Designing a minibinder against a Rhodospirillales NUDIX hydrolase

This site asks a binder to satisfy several kinds of chemistry at once. An exposed strand offers backbone hydrogen bonds, aromatic and aliphatic side chains around it need cover from water, and charged residues lie close by. The target is a NUDIX hydrolase from Rhodospirillales, possibly a single domain of it, and the binder has 74 residues. All structures and outcomes here come from computer prediction, and none from experiment.

Target sequence: MLRPRPVEQSCVVPYRMTETGMEFALITSRNTGRWIVPKGTVEPNMTPAASAAKEALEEAGLLGETGTEPLGEYFYSKFGRVYRVEIYPLLVTRELDDWDEKRFRKREWVGAADALFRITETLVQDAIRLLAETDGHIASPPR

Starting binder: MVKLKVSRRMRREIARFFRPEDRDTVLAELLKILSFVTKPQVSVELTVRGRSYGFKFNRDGEGNYSLMKITPQS

The two are predicted to dock like this:
């Protein structure tokens, strides 16, 4: 019996730099209300980074510069299916006041400590720590 | 062929976190996931009886994976 390949997903960790430090944009899950990052299935004919950027626009109303290198990846299993998630940084440069999923999701900017408290996925927490420890330099393109 | 190494310490942690009837299923699911992995460091999340657990693995130079850590999620 052929083993099905993982469902490919990607997410972004949206961040910005402020005078008081780095902040992260979190959204609520539609089903449970838990705090999460924008994530979705990688669309055909898109890179994982571009697909994650599209999810950030649709789910969170966020636009910016998405890194081309993932910060990490993790796997999970649900309903007999294996999923592979790649995690990308998103330096947010623009927030929309109205976006596709605004009716279903809250969006909130929080500092690193609060983000780490709210986010439960260990690899997303690791990505948040990495961005905060490097002040975003791991994600920024060279000048 | 993917091989998974589990130390005596990690076998004790598996025994602490999981019922005897679930342990073979957990290990089998981890092996299944590891067969898709291409990187030397891997994180996996599984839900067992409604509770989530994180597993971290390192791959050695021979392609064998060692289970390094189990973390219960809230």
């Amino acid at each position: 019996m052929l083993r099905p390949r993982p469902v490919e997903q990607s997410c972004v960790v949206p961040y910005r730099m402020t005078e008081t430090g780095m902040e992260f944009a979190l959204i609520t899950s539609r089903n449970t209300g838990r705090w999460i990052v924008p994530k979705g299935t990688v669309e055909p004919n898109m890179t994982p980074a571009a697909s994650a950027a599209k999810e950030a626009l649709e789910e969170a109303g966020l636009l910016g510069e998405t890194g081309t290198e993932p910060l990490g990846e993790y796997f999970y299993s649900k309903f007999g299916r294996v999923y592979r998630v790649e995690i990308y940084p998103l330096l947010v440069t623009r927030e929309l006041d109205d976006w596709d999923e605004k009716r279903f999701r809250k969006r909130e900017w929080v500092g690193a400590a609060d983000a780490l408290f709210r986010i439960t996925e260990t690899l997303v927490q690791d990505a948040i720590r990495l961005l905060a420890e490097t002040d975003g330099h791991i994600a920024s393109p060279p000048r | 062929m993917v091989k998974l190494k589990v130390s005596r310490r990690m076998r004790r942690e598996i025994a602490r976190f999981f019922r005897p009837e679930d342990r073979d299923t957990v290990l089998a699911e981890l092996l299944k996931i590891l067969s898709f992995v291409t990187k030397p460091q891997v994180s996996v999340e599984l839900t067992v009886r409604g509770r989530s657990y994180g597993f971290k693995f390192n791959r050695d130079g021979e392609g064998n994976y060692s289970l390094m850590k189990i973390t219960p999620q809230s």

In the starting model, the binder's second strand pairs with the target backbone at Phe75, while its second helix lies over the target's Phe75, Val82 and N-terminal loop. Each round makes one or more swaps in the binder and is compared with the baseline, the best design up to that point.

Round 1. K56A leaves predicted binding about the same. Lys56, on the binder's third strand, forms a salt bridge with the target's Asp126, whereas alanine keeps no lasting contact. The bridge appears to be worth little, perhaps because water competes well for both charges. The baseline keeps Lys56.

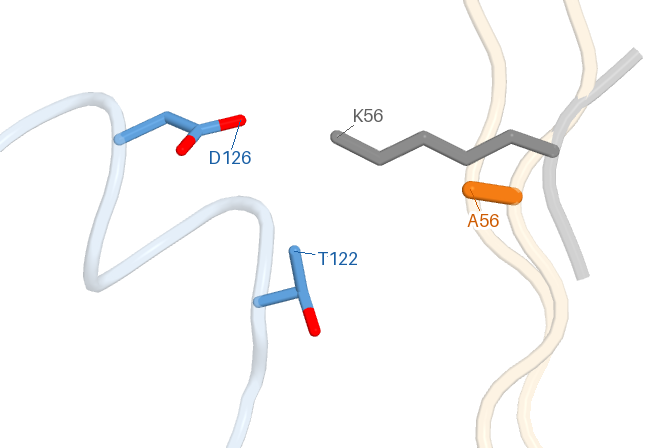
K56A is shown near the target's Thr122 and Asp126, with the old side chain gray, the new one orange and target residues blue. The close-ups each come from a single predicted structure, whose polar contacts are dashed; the text goes by what most predictions agree on, which may be fewer bonds.

Round 2. I33T with V42I ranks worse. The binder's Ile33, on the second helix, rests against the target's Phe75 and Val82, and its Val42, on the second strand, also meets Phe75. The model cannot place the variant reliably. Threonine may be too polar for this patch, or isoleucine too bulky at 42, and the pair cannot tell us which. Neither swap is kept.

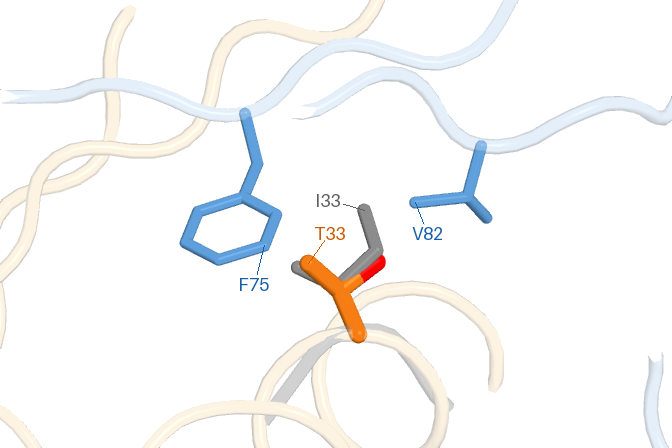
I33T is shown with the target's Phe75 and Val82, the variant laid onto the earlier design's pose.

Round 3. E45W makes no appreciable difference to the ranking. Glu45, on the binder's second strand, pairs with the target's Phe75 through the backbone. Tryptophan preserves that bond, adds a backbone bond to the target's Ser77 and leans on Tyr76 and Thr122. The contacts do not explain why this extra reach brings no gain. Glu45 stays.

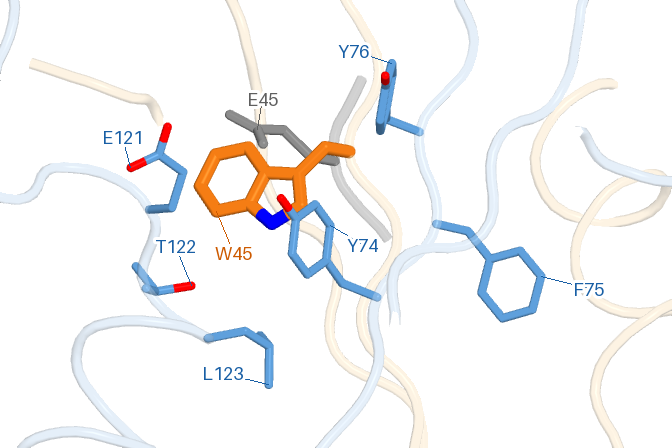
E45W is shown with the target's Tyr74, Phe75, Tyr76, Glu121, Thr122 and Leu123.

Round 4. With I33A and K56L together, the design is less likely to bind, by the model. No dependable pose remains in place of the one where Ile33 covers the target's Phe75 and Val82 and Lys56 reaches Asp126. Since that salt bridge was dispensable in round 1, suspicion falls on alanine being too small for the hydrophobic patch, although leucine at 56 is not tested alone. Both swaps are dropped.

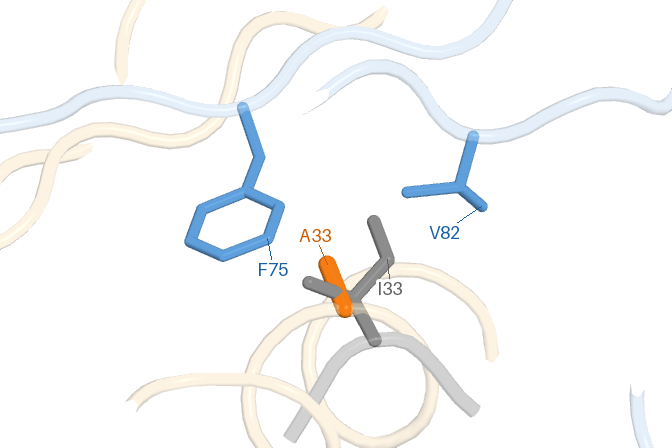
I33A is shown with the target's Phe75 and Val82.

Round 5. K39R gives stronger predicted binding. Position 39 sits in the binder loop between the second helix and second strand, and both lysine and arginine lie against the target's Glu73. The contacts alone therefore do not account for the gain. Arginine's broad, flat, positively charged end may simply suit an acidic neighbor better. This variant becomes the baseline.

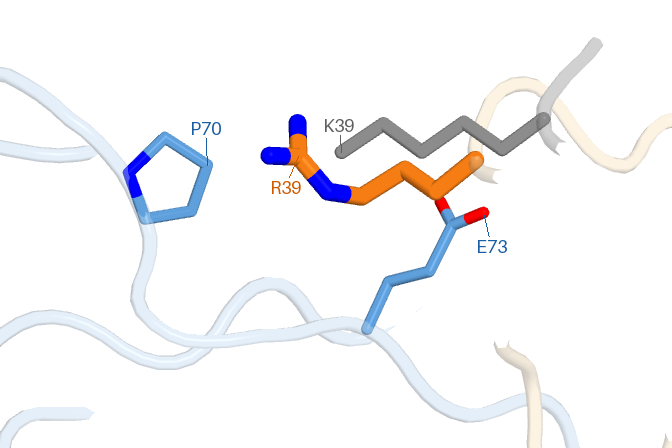
K39R is shown with the target's Pro70 and Glu73.

Round 6. The predicted effect of E45V is negative. In the current baseline, the binder's Glu45 makes backbone hydrogen bonds to the target's Phe75 and Ser77, and with valine only the Phe75 bond remains. Valine generally suits strands, so the loss may reflect a small shift of the strand in this particular design more than any dislike of the side chain. The swap is not kept.

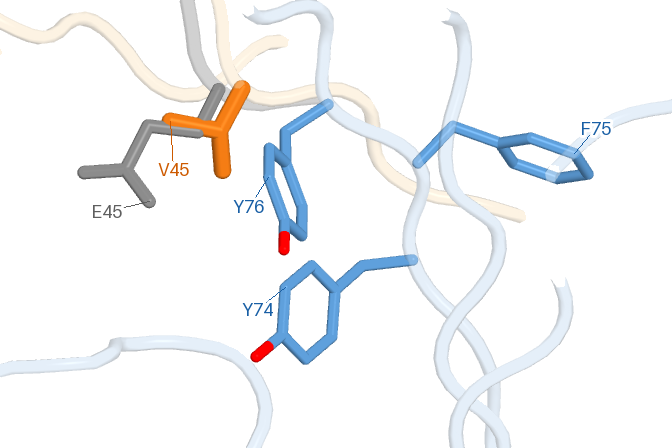
E45V is shown with the target's Tyr74, Phe75 and Tyr76.

Round 7. V37L with T38S ranks far worse. In the binder loop after the second helix, Val37 contacts the target's Phe75 and Thr38 hydrogen-bonds to Arg84. The variant has no trustworthy placement. Leucine is longer than valine, and serine keeps the hydroxyl but loses a methyl group, so either could disturb a closely fitted turn. The baseline stands.

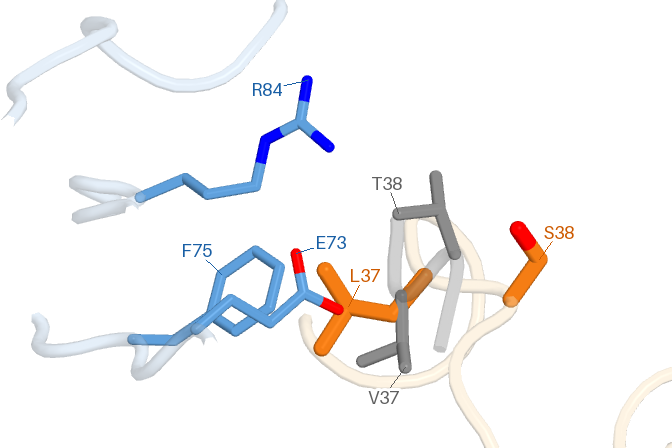
V37L and T38S are shown with the target's Glu73, Phe75 and Arg84, the variant laid onto the earlier design's pose.

Round 8. V37I alone makes predicted binding much weaker. Isoleucine is only one carbon larger than the valine that sits against the target's Phe75, yet the model no longer settles on a pose. Together with round 7, this suggests that the binder has little spare room at 37, even for a similar hydrophobic residue. Val37 is retained.

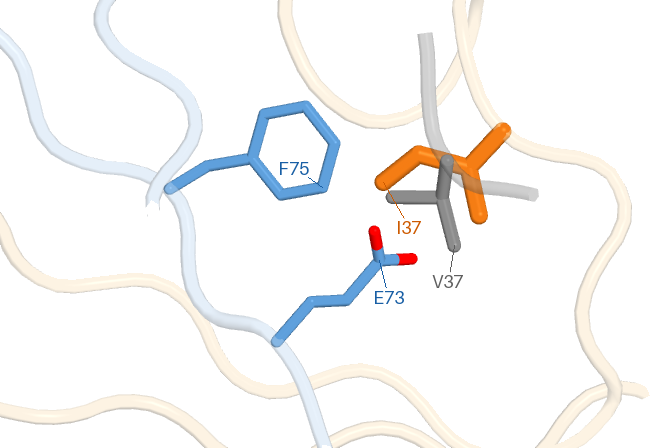
V37I is shown with the target's Glu73 and Phe75.

Round 9. S35Y has a large negative predicted effect. Ser35, near the end of the binder's second helix, only grazes the target's Arg3, and with tyrosine the docking becomes uncertain. An aromatic ring can stack on arginine in principle, but here it may crowd the target's N-terminal loop or the binder's own turn. Ser35 stays.

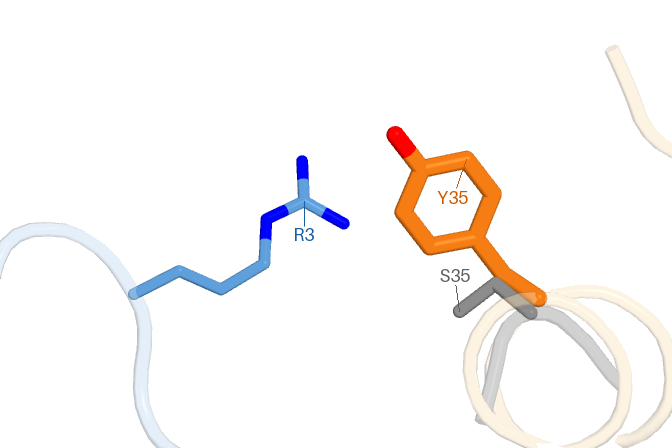
S35Y is shown with the target's Arg3, the variant laid onto the earlier design's pose.

Round 10. I33F ranks worse. The binder adopts a different pose, in which its Phe33 has no persistent contact with the target, whereas Ile33 covers the target's Phe75 and Val82. A rigid ring probably does not fit the space that the aliphatic chain fills, so greater hydrophobic bulk is no help in itself. The swap is discarded.

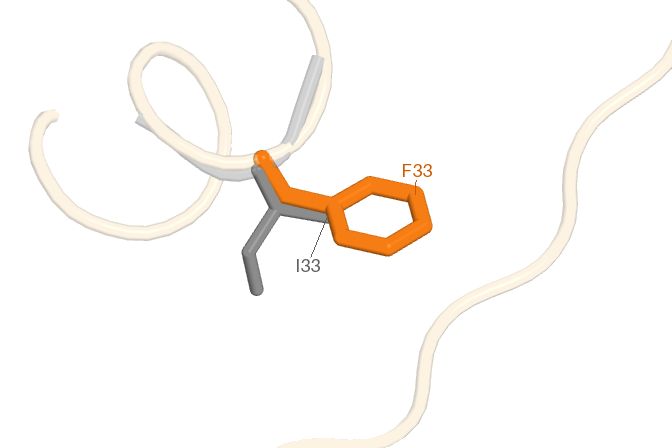
I33F is shown with the old binder laid onto the new pose and no target residue close enough to be drawn.

Round 11. E29D with L46F is much less likely to bind, by the model. The binder's Glu29, on the second helix, hydrogen-bonds to the target's Ser77, and Leu46, on the second strand, brushes the same residue. The variant cannot be positioned with confidence. Aspartate may fall short of Ser77, or phenylalanine may disrupt the fit between helix and strand. Neither is isolated, and neither is kept.

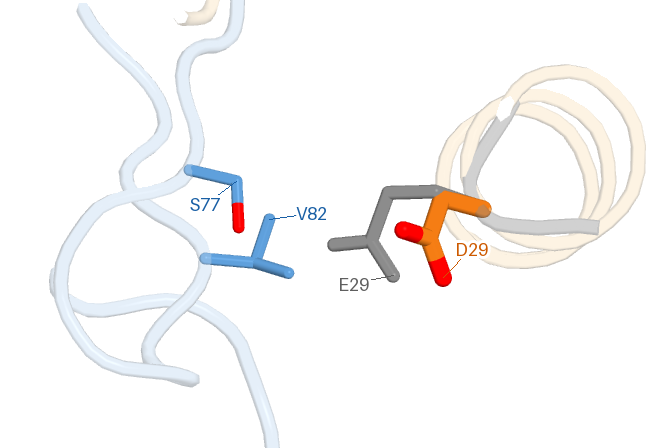
E29D is shown with the target's Ser77 and Val82, the variant laid onto the earlier design's pose.

Round 12. Predicted binding is weaker with R39T. The binder's threonine still lies against the target's Glu73, as arginine does, and even adds a hydrogen bond to it. That it still loses suggests this loop position benefits more from length and positive charge than from a short neutral donor. Arg39 remains.

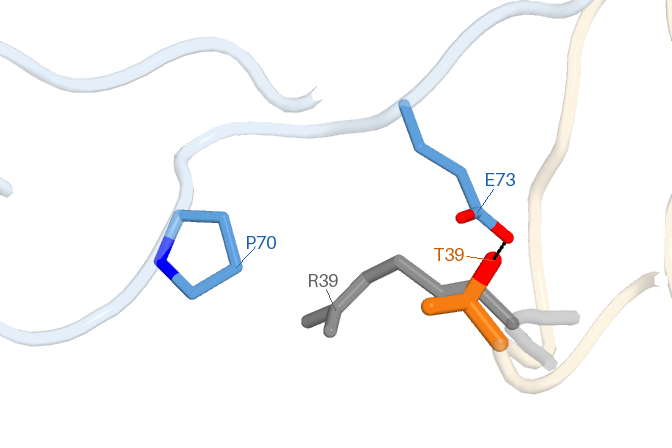
R39T is shown with the target's Pro70 and Glu73.

Round 13. K32Y with E45V ranks better. Lys32, on the binder's second helix, only skims the target's Gly80 and Val82, but tyrosine settles against Arg3 and Val82 and hydrogen-bonds to the backbone of Pro4. The binder's Val45 now keeps the backbone bonds to the target's Phe75 and Ser77 and also touches Tyr76. Elsewhere, the binder's Glu29 gains a salt bridge with the target's Arg3. Because E45V alone lost against this same baseline in round 6, the tyrosine is the likely source of the gain, perhaps by seating the helix more firmly. Both swaps enter the baseline.

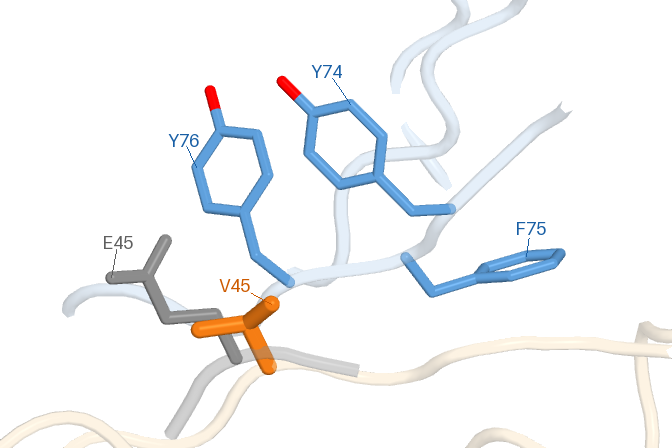
E45V is shown with the target's Tyr74, Phe75 and Tyr76.

Round 14. For E29L with Q73T, the predicted effect is negative. Leucine at binder position 29 gives up the salt bridge to the target's Arg3 and the hydrogen bond to Ser77, which it now merely brushes. Near the binder's C-terminus, Gln73 has light contact with the target's Thr120 and Thr122, and threonine keeps none consistently. The lost polar bonds at 29 are a plausible cause, but the swaps are not separated. Both are set aside.

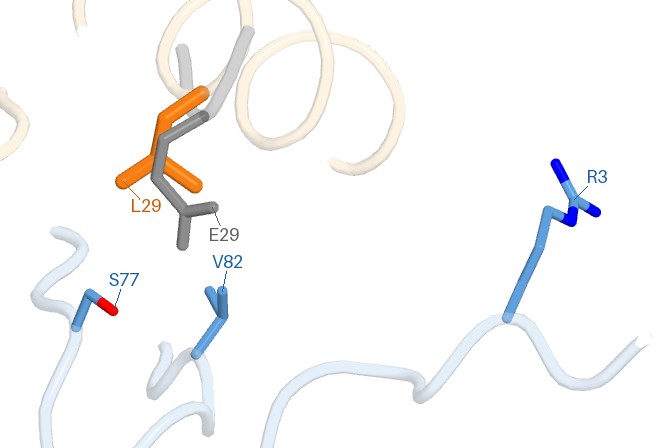
E29L is shown with the target's Arg3, Ser77 and Val82.

Round 15. I33L with V42T makes predicted binding much stronger. The binder's Leu33 lies against the target's Tyr76 and Val82, where isoleucine met Phe75 and Val82. Its Thr42 contacts and hydrogen-bonds to the target's Glu73, where valine met Phe75. The helix also rearranges its contacts: the binder's Ser35 gains a hydrogen bond to the target's Arg3, and Phe36 gains contact with Arg3 and Val82. Meanwhile the binder's Glu29 loses its bonds to Arg3 and Ser77, and Tyr32 loses its bond to Pro4, so these are not required in this arrangement. Leucine's different branching may let the helix reseat, while threonine adds a hydroxyl to a valine-like shape. The credit belongs to the pair, which is carried forward.

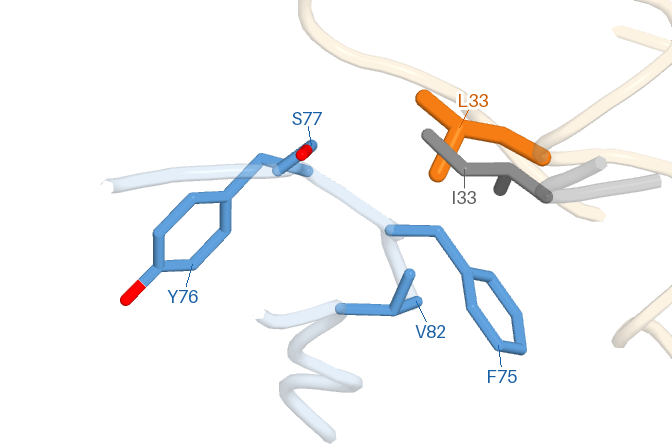
I33L is shown with the target's Phe75, Tyr76, Ser77 and Val82.

Round 16. F36L with S74T ranks far worse. Phe36, at the end of the binder's second helix, spans the target's Arg3, Pro6, Phe75 and Val82, while the binder's terminal Ser74 touches Thr120. The model finds no reliable pose for the variant. Losing a ring that joins the target's N-terminal loop to its strands seems the likelier cause, though the terminal swap cannot be excluded. The baseline is unchanged.

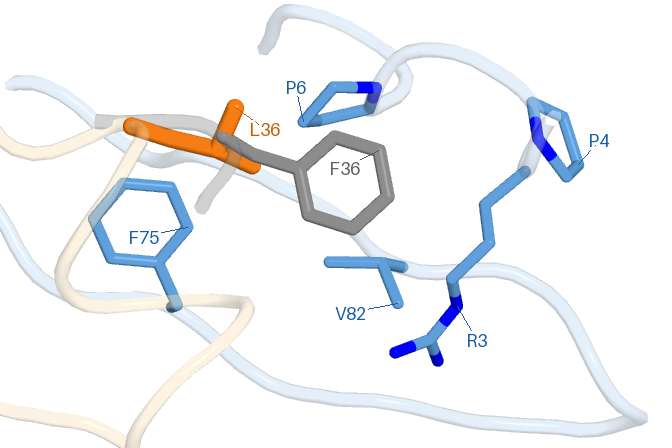
F36L is shown with the target's Arg3, Pro4, Pro6, Phe75 and Val82.

Round 17. G54F is more likely to bind, by the model. Gly54, on the binder's third strand, has no side chain and scarcely reaches the target's Thr122 and Leu123. Phenylalanine presses against both and against Tyr74, apparently filling a gap between the target's strand and helix. The binder's Ser43 also trades its contact with the target's Leu123 for a hydrogen bond to the backbone of Glu73. Phe54 joins the baseline.

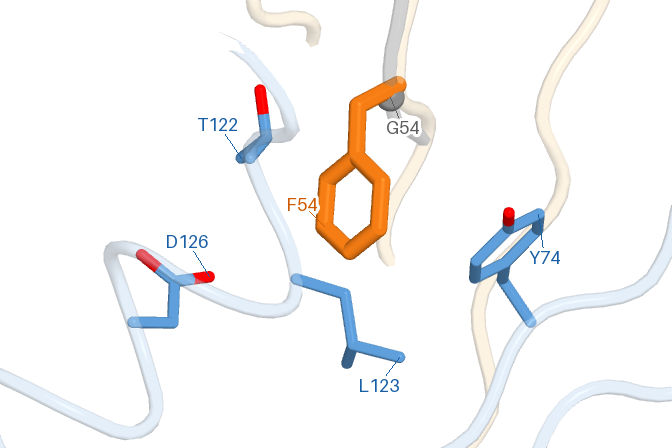
G54F is shown with the target's Tyr74, Thr122, Leu123 and Asp126.

Round 18. With R39G, predicted binding is far weaker. By now the binder's Arg39 lies along the target's Pro70 and Glu73 and forms salt bridges with Glu73 and Glu86, despite the like charge of Arg84 nearby. With glycine, no dependable pose is found. Removing the side chain forfeits those interactions and may also loosen the loop, in keeping with the loss seen for threonine. Arg39 is kept.

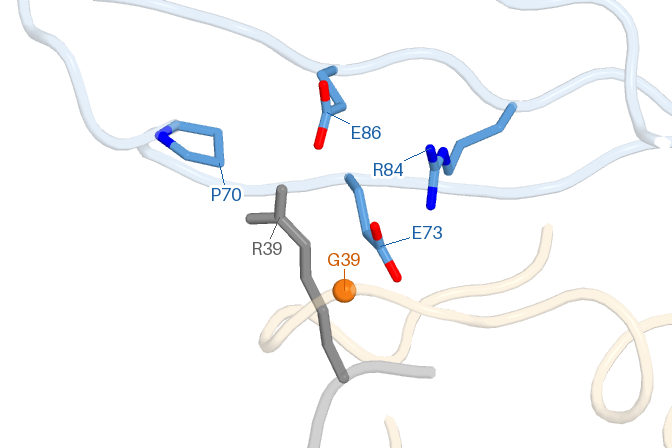
R39G is shown with the target's Pro70, Glu73, Arg84 and Glu86, the variant laid onto the earlier design's pose.

The best design overall is the one from round 17, carrying K32Y, I33L, K39R, V42T, E45V and G54F. It ranks far better than the start, and its interface is predicted with confidence.

Final binder: MVKLKVSRRMRREIARFFRPEDRDTVLAELLYLLSFVTRPQTSVVLTVRGRSYFFKFNRDGEGNYSLMKITPQS

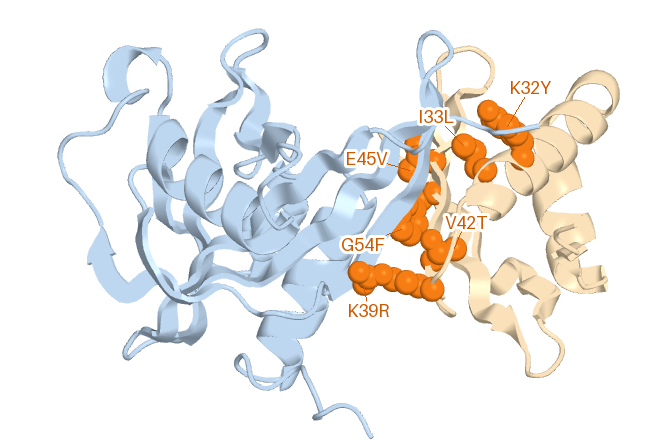
The whole final complex is shown with the target pale blue, the binder pale orange and the side chains that differ from the start as orange spheres.

The predictions favor a binder that pairs its backbone with the target's strand at Glu73 and Phe75, here through positions 43 and 45, and covers the hydrophobic surface on both sides. On one side, the target's Phe75, Tyr76, Val82 and N-terminal loop suit aromatic residues at binder positions 32 and 36, an aliphatic leucine at 33 and a compact valine at 37. On the other, the target's Tyr74, Thr122 and Leu123 favor a ring at binder position 54. The target's acidic Glu73 and Glu86 favor a long, positive arginine at binder position 39, with a small hydroxyl at 42. The evidence for Leu33, Phe36 and Thr42 comes from paired swaps and is correspondingly less specific.

The predictions argue against enlarging the binder's Val37, placing a bulky ring at 33 or 35, or shortening Arg39. Small or polar residues at 33 are also suspect. Neither the salt bridge to the target's Asp126 nor a large side chain at binder position 45 shows a clear predicted benefit, so close fit at the central positions deserves priority over added contacts at the edges.